# Substitutions in a minibinder against 6-carboxy-5,6,7,8-tetrahydropterin synthase

The target was 6-carboxy-5,6,7,8-tetrahydropterin synthase.

Target sequence: MILTLYTEDYFDAAHFLKNYDGKCANLHGHTWKICVWVRGDENQKLPNGILWDFGNIKKIILEFDHKNINEVLAENPTAENLTLIIYKKLKLDYSHLQFKIRVYEKTHPKESYCETGDFNA

Starting binder: QYDTVVLLNQTHMLTLRYDPEKLTIRALLHNRKADKELDDVTVPAVRDGNDVVATMPLAGNELSLRIFPEKYLLELTYAGKPYTVDYDDDSR

Computed backbone of the complex, before any changes:
Amino acid sequence: MILTLYTEDYFDAAHFLKNYDGKCANLHGHTWKICVWVRGDENQKLPNGILWDFGNIKKIILEFDHKNINEVLAENPTAENLTLIIYKKLKLDYSHLQFKIRVYEKTHPKESYCETGDFNA
Amino acid sequence: QYDTVVLLNQTHMLTLRYDPEKLTIRALLHNRKADKELDDVTVPAVRDGNDVVATMPLAGNELSLRIFPEKYLLELTYAGKPYTVDYDDDSR
């Protein structure tokens, strides 16, 4: 039987956009939101019954939280690039599982996010 | 909620979170070099017309702020130094 896990968390980080004609090219901050969906078969659970540890999202958060993302990544720190980087890292570390990742650059006053992954819904 | 992150200097990062339903402001001050939270304070905010104001002690200094919701603007002073955030300019 297929299991789908969900967890979310936030991090506070600054960034600027390289090669951009607008005020996002100046250093500014957001509270970002990461949503992680994990999918696998029940036979892929570890012996203790865990498919994927929800606490693993904290490792992602620690990489970016309280950082200037431009100092952490070589890639231009767009919502698209963050979403792809996080997805690729999870697939590398847990290649036997399927993931969907959403990264919100902003949740208020309006939502702006990028989403990618191995499945829809 | 109205979230903002302000780099006060090379070391200190200020996060502000406004909850319009509770009418509160939460301020978190972080030393990003030491990766250490210095303070986390929540206070009631006060409306001044459409604007929202708050003052609080934060890590031994005064933080005062005004949110201009109709202008997508935040003005603050921390330890006597002014900062401005224009939210129309932080989105693409």
């Amino acid at each position: 039987m297929i299991l789908t896990l969900y967890t979310e968390d936030y991090f506070d980080a600054a960034h600027f956009l390289k090669n951009y004609d607008g005020k996002c090219a100046n250093l500014h901050g957001h509270t970002w939101k990461i949503c992680v969906w994990v999918r696998g078969d029940e036979n892929q659970k570890l012996p203790n019954g865990i498919l994927w540890d929800f606490g693993n999202i904290k490792k992602i958060i620690l990489e970016f939280d309280h950082k200037n993302i431009n100092e952490v990544l070589a890639e231009n720190p767009t919502a698209e690039n963050l979403t792809l980087i996080i997805y690729k890292k999870l697939k590398l570390d847990y290649s036997h599982l399927q993931f969907k990742i959403r990264v919100y650059e902003k949740t208020h006053p309006k939502e702006s996010y990028c989403e990618t992954g191995d499945f829809n819904a | 909620q109205y979230d903002t992150v302000v780099l006060l200097n090379q070391t200190h990062m200020l996060t502000l979170r406004y909850d319009p339903e509770k009418l509160t402001i939460r301020a978190l001050l972080h030393n990003r070099k030491a990766d250490k939270e210095l303070d986390d304070v929540t206070v009631p905010a006060v409306r001044d017309g459409n604007d929202v104001v708050a003052t609080m002690p934060l890590a031994g200094n005064e933080l005062s702020l005004r949110i201009f919701p109709e202008k997508y603007l935040l003005e603050l002073t921390y330890a006597g130094k002014p900062y401005t955030v224009d939210y129309d300019d932080d989105s693409r």

All structures and outcomes here were computed predictions, with none measured by experiment.

## The binder's tail and first strand

Changing binder aspartate 90 to serine, in the C-terminal tail, left predicted binding about the same. Neither design could be placed reliably on the target, so no contact could be assigned to the missing charge. The starting design remained the current lead.

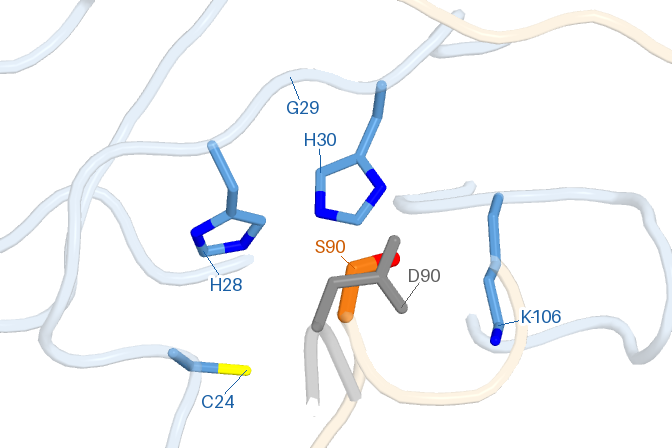
Aspartate 90 to serine, with the old side chain in gray, the new one in orange, and target Cys24, His28, Gly29, His30 and Lys106 in blue. These views use one predicted model apiece and draw its polar contacts as dashes; the discussion ignores those that don't recur across predictions.

A variant pairing aspartate 90 to glutamate with arginine 92 to lysine ranked worse than the current lead. Both tail substitutions preserved charge, suggesting that side-chain shape mattered, but the binding geometry was still uncertain.

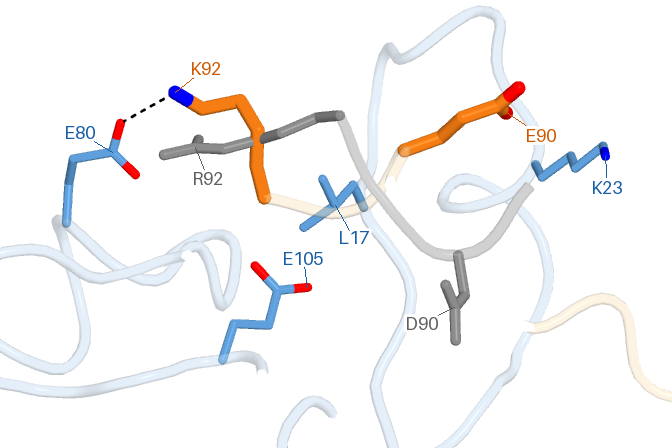
Aspartate 90 to glutamate and arginine 92 to lysine, with the old binder overlaid on the new pose beside target Leu17, Lys23, Glu80 and Glu105.

Serine 91 to proline ranked about level with the current lead and was not kept. Proline removed a hydroxyl and would be expected to stiffen the tail, yet no dependable pose emerged.

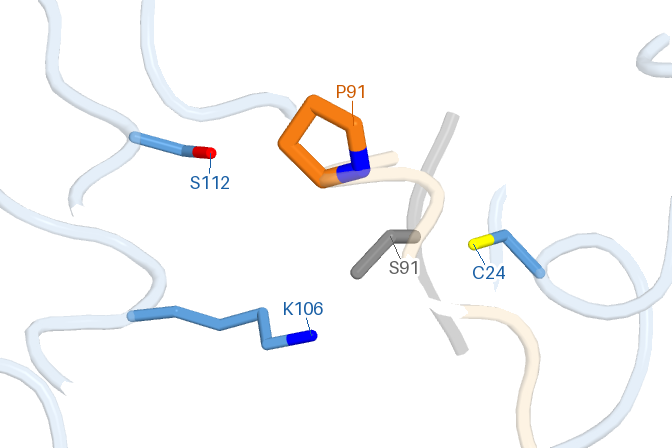
Serine 91 to proline, with target Cys24, Lys106 and Ser112.

Tyrosine 2 to glutamine, together with valine 5 to serine, weakened predicted binding. Both substitutions made the first strand more polar and may have cost packing surface or strand stability. Without a reliable pose, contacts could not explain the decline.

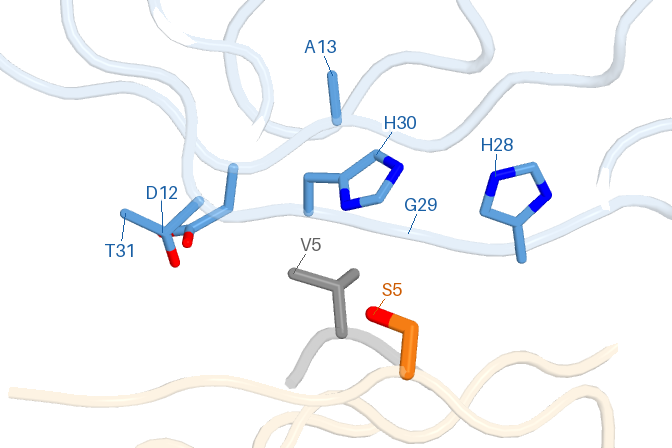
Valine 5 to serine, with target Asp12, Ala13 and His28 through Thr31.

Arginine 92 to lysine, on its own, was predicted to bind worse. The binder's placement remained unresolved, but a positive charge alone appeared unable to replace arginine's broad guanidinium group.

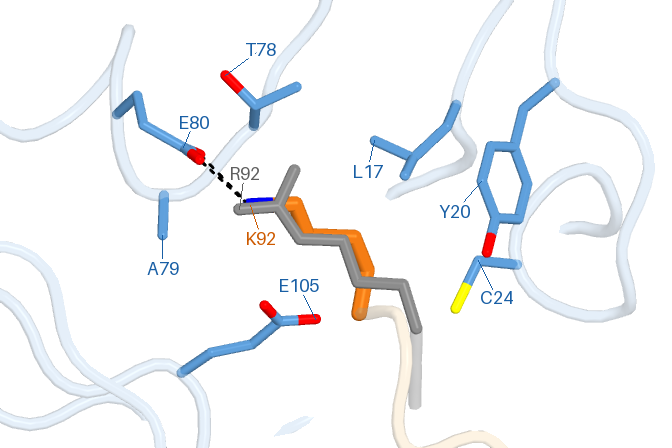
Arginine 92 to lysine, with target residues including Leu17, Tyr20, Glu80 and Glu105.

## The eighth strand and the chain ends

Leucine 73 to lysine, in the binder's eighth strand, ranked better, and this variant became the current lead. The binder now had a defined pose, although Lys73 made no consistent contact with the target. The benefit of exchanging a hydrophobic side chain for a charged one was presumably indirect, since the contacts did not account for it.

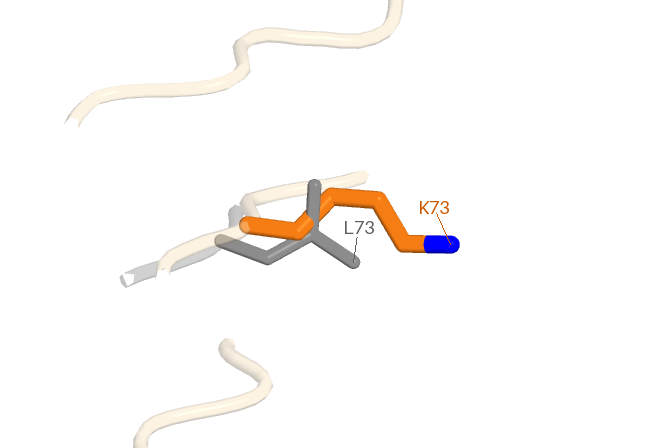
Leucine 73 to lysine, with no target residue near enough to be drawn.

With Lys73 carried forward, aspartate 88 to asparagine gave weaker predicted binding. Asp88 had no persistent partner, and the neutral Asn88 only grazed target Lys106 and Pro109. Elsewhere, binder His30 and Arg32 lost their hydrogen bonds to target His66, and binder Tyr2 left target Pro109. These losses may have outweighed the gains, which included a salt bridge from binder Asp35 to target Lys67.

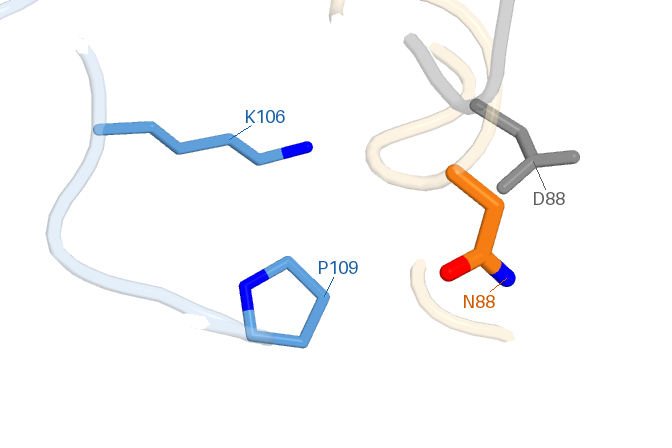
Aspartate 88 to asparagine, with target Lys106 and Pro109.

Glutamine 1 to threonine ranked worse. Gln1 had only brushed target His108, whereas Thr1 formed a backbone hydrogen bond to it, and binder Tyr72 gained packing against target Pro109. However, binder Arg32 again lost its hydrogen bond to the backbone of target His66. A new bond at the chain end was evidently no guarantee of a better interface overall.

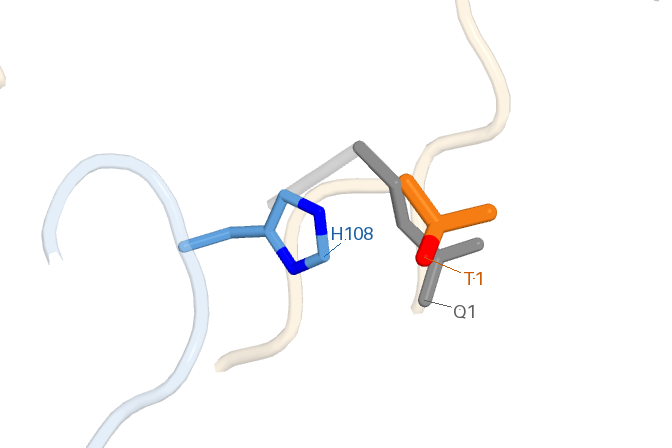
Glutamine 1 to threonine, with target His108.

## The sheet face and its neighboring loop

Threonine 15 to histidine, in the second strand, was predicted to bind far worse. Thr15 had packed against target Asp12 and hydrogen-bonded to it, and with histidine the binder could no longer be placed reliably. The larger ring probably could not fit where the short, hydroxyl-bearing side chain had sat.

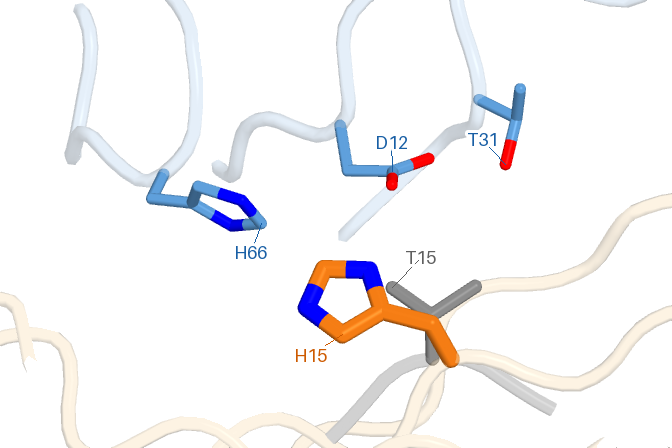
Threonine 15 to histidine, with target Asp12, Thr31 and His66.

Combining valine 5 to histidine with leucine 7 to tryptophan made predicted binding far weaker. In the current lead, Val5 rested against target Asp12, Gly29 and His30, and Leu7 against target Ala14 and Leu27. The variant had no dependable pose. Bulky rings on the first strand may have crowded a close fit, although neither substitution was tested alone.

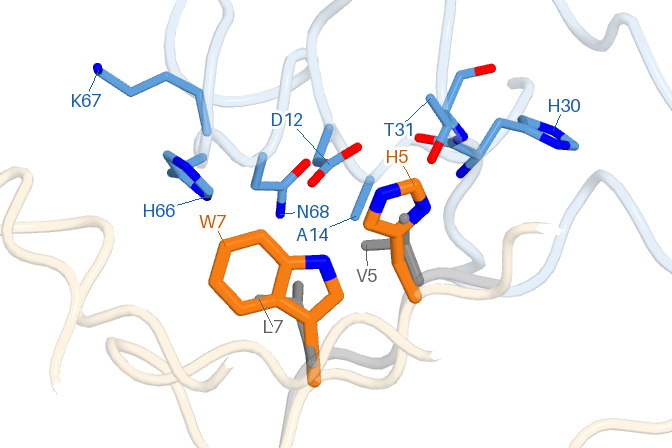
Valine 5 to histidine and leucine 7 to tryptophan, overlaid on the earlier design's pose, with target residues including Asp12, Ala14, His30 and His66.

Arginine 32 to methionine, in the loop after the third strand, ranked far better and joined Lys73 in the current lead. Arg32 had packed against target His66, hydrogen-bonded to its backbone and formed a salt bridge with target Glu71. Met32 instead lay against target Ala14, Lys67 and Asn68. Binder Asp35 gained a salt bridge to target Lys67, binder Leu7 reached target His28, and binder Tyr2 moved from target Pro109 to His108, while binder Thr15 lost its hydrogen bond. A flexible, nonpolar side chain plausibly suited the alanine and the hydrocarbon part of the lysine, and also removed a positive charge from beside that lysine.

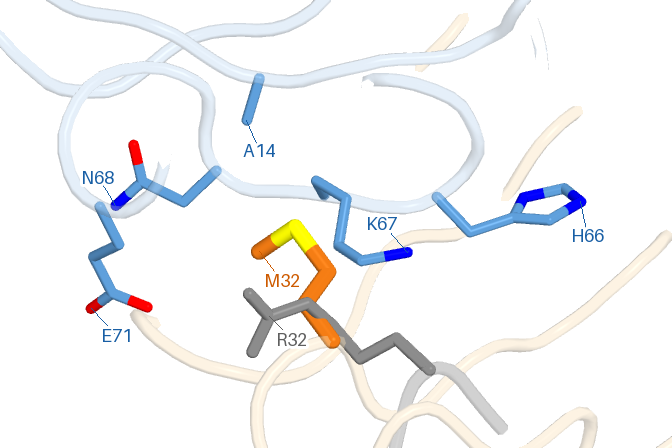
Arginine 32 to methionine, with target Ala14, His66, Lys67, Asn68 and Glu71.

## The tail and the first two strands

On the Met32 background, arginine 92 to lysine weakened predicted binding. Arg92 had packed against target Tyr20 and formed a salt bridge with target Glu80, whereas Lys92 only skimmed target Cys24 and Glu105. Binder Asp89 also lost its packing against target Lys23. Arginine's longer reach and flat end probably let it engage the aromatic ring and the acid together.

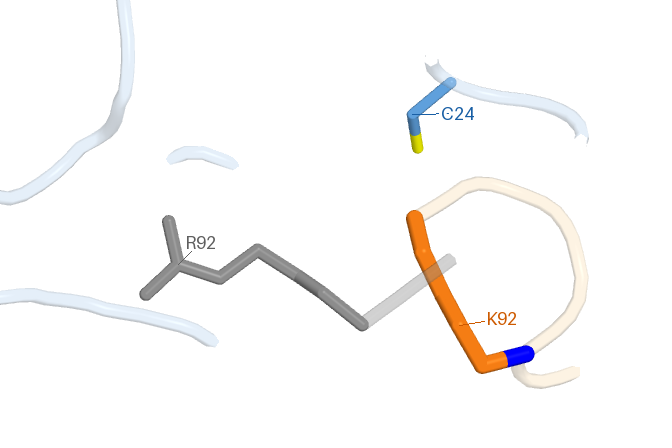
Arginine 92 to lysine, with the old binder overlaid on the new pose beside target Cys24.

Methionine 13 to histidine, in the second strand, ranked far worse. Met13 had covered target Asp12, Ala13 and His66. His13 retained only His66, though it added a hydrogen bond there. Binder Met32 also shifted from target Ala14 to His66, and binder Thr15 regained its bond to target Asp12. The added hydrogen bonds apparently could not replace the packing against the two alanines.

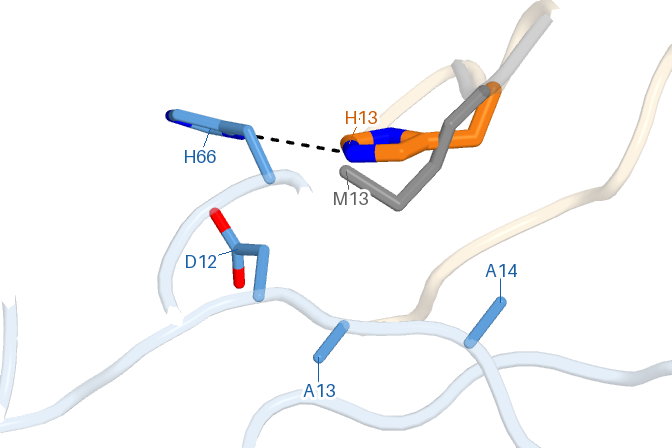
Methionine 13 to histidine, with target Asp12, Ala13, Ala14 and His66.

With methionine 13 to lysine, predicted binding was far weaker. The pose in which Met13 had packed gave way to an uncertain placement. Lysine is similar in length and might have paired with target Asp12, but burying its charge in this closely packed patch was probably too costly.

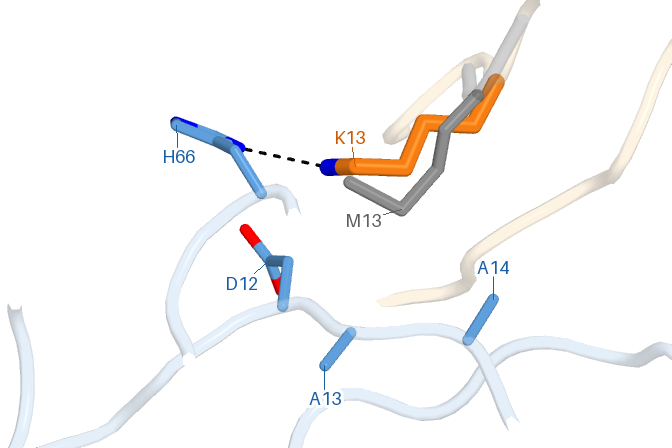
Methionine 13 to lysine, with target Asp12, Ala13, Ala14 and His66.

The variant carrying aspartate 3 to threonine and arginine 92 to histidine was predicted to bind far worse. Thr3 touched target Thr31 just as Asp3 had. His92, however, lost the salt bridge to target Glu80 and made only glancing contact with target Tyr20, Cys24 and Glu105. Binder Asp89 came away from target Lys23, losing its salt bridge, and binder Tyr87 lost its backbone hydrogen bond to target Lys106. The contacts pointed to a loosened tail, though a contribution from Thr3 could not be excluded.

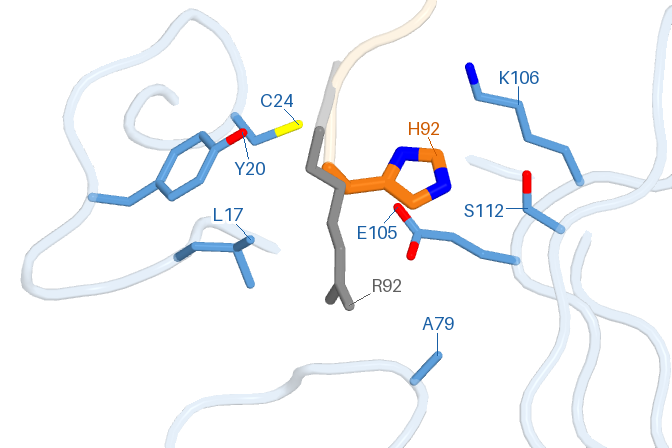
Arginine 92 to histidine, with target residues including Tyr20, Cys24, Glu105 and Lys106.

Methionine 13 to leucine ranked worse than the current lead. Leu13 kept the packing against target Asp12 and Ala13 but did not reach target His66. Among several shifts elsewhere, binder Leu7 lost target Ala14 and binder Thr15 recovered its hydrogen bond. The penalty was smaller than with histidine or lysine, suggesting that nonpolar character helped and that methionine's long, unbranched chain fitted best.

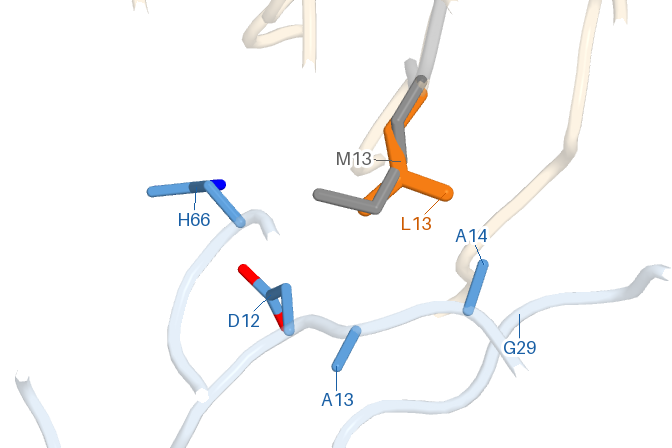
Methionine 13 to leucine, with target Asp12, Ala13, Ala14, Gly29 and His66.

Tyrosine 87 to glutamate, together with serine 91 to valine, strengthened predicted binding, and both were kept. Tyr87 had made a backbone hydrogen bond to target Lys106 and packed against target Pro109, whereas Glu87 lay along Lys106 and formed a salt bridge with it. Ser91 had made a backbone hydrogen bond to target Tyr20 and touched target Cys24, whereas Val91 packed against target Glu105 and Lys106. Binder Asp90 also gained packing against Lys106, and binder Arg92 against target Leu17, while binder Asp89 lost its packing against target Lys23. Surrounding Lys106 with opposite charge and nonpolar surface plausibly explained the gain, but neither substitution could be credited separately.

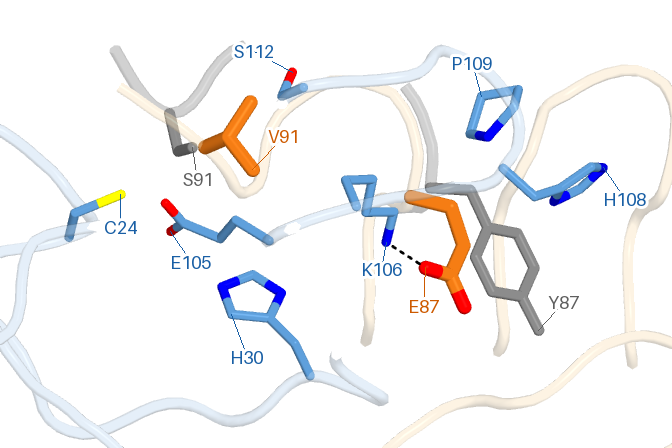
Tyrosine 87 to glutamate and serine 91 to valine, with target residues including Cys24, Glu105, Lys106 and Pro109.

## The whole interface

The best design combined arginine 32 to methionine, leucine 73 to lysine, tyrosine 87 to glutamate and serine 91 to valine. It was predicted to bind far better than the starting design, and its interface was modelled with confidence.

Best design: QYDTVVLLNQTHMLTLRYDPEKLTIRALLHNMKADKELDDVTVPAVRDGNDVVATMPLAGNELSLRIFPEKYKLELTYAGKPYTVDEDDDVR

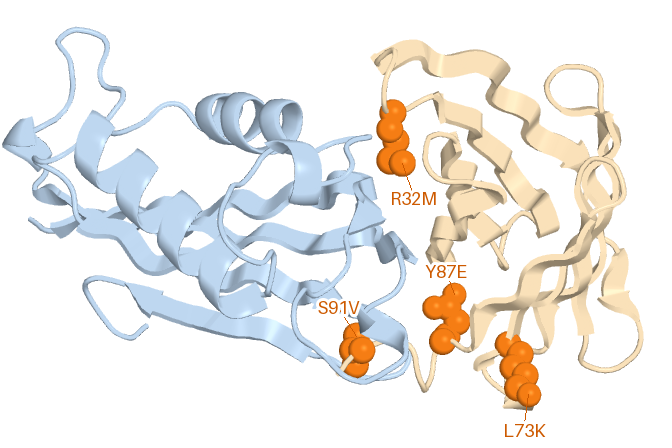
The whole complex, with the target in pale blue, the binder in pale orange and the side chains that differ from the start as orange spheres.

On the binder's sheet face, the predictions favored compact side chains: Val5 and Leu7 against the target surface formed by Asp12, Ala14 and Leu27 through His30, and Thr15 against target Asp12, which also formed a salt bridge with binder Arg17. They favored flexible, nonpolar methionines at binder positions 13 and 32, together spanning target Asp12 through Ala14 and His66 through Asn68, with binder Asp35 pairing with target Lys67 alongside. Lysine was preferred to leucine at binder position 73, for reasons the contacts did not reveal.

In the tail, the predictions favored complementary charge. Binder Glu87 and Asp90 paired with target Lys106, binder Asp88 with target Lys110, and binder Asp89 with target Lys23. Binder Val91 supplied nonpolar packing, and binder Arg92 joined target Leu17, Tyr20 and Glu80.

The predictions argued against histidine at position 15, bulky rings at 5 and 7 together, more polar residues at 2 and 5 together, and histidine, lysine or, less severely, leucine at 13. Threonine at 1, asparagine at 88 and every variant that replaced Arg92 also ranked worse. Along the sheet, well-fitted nonpolar packing appeared to count for more than an extra hydrogen bond.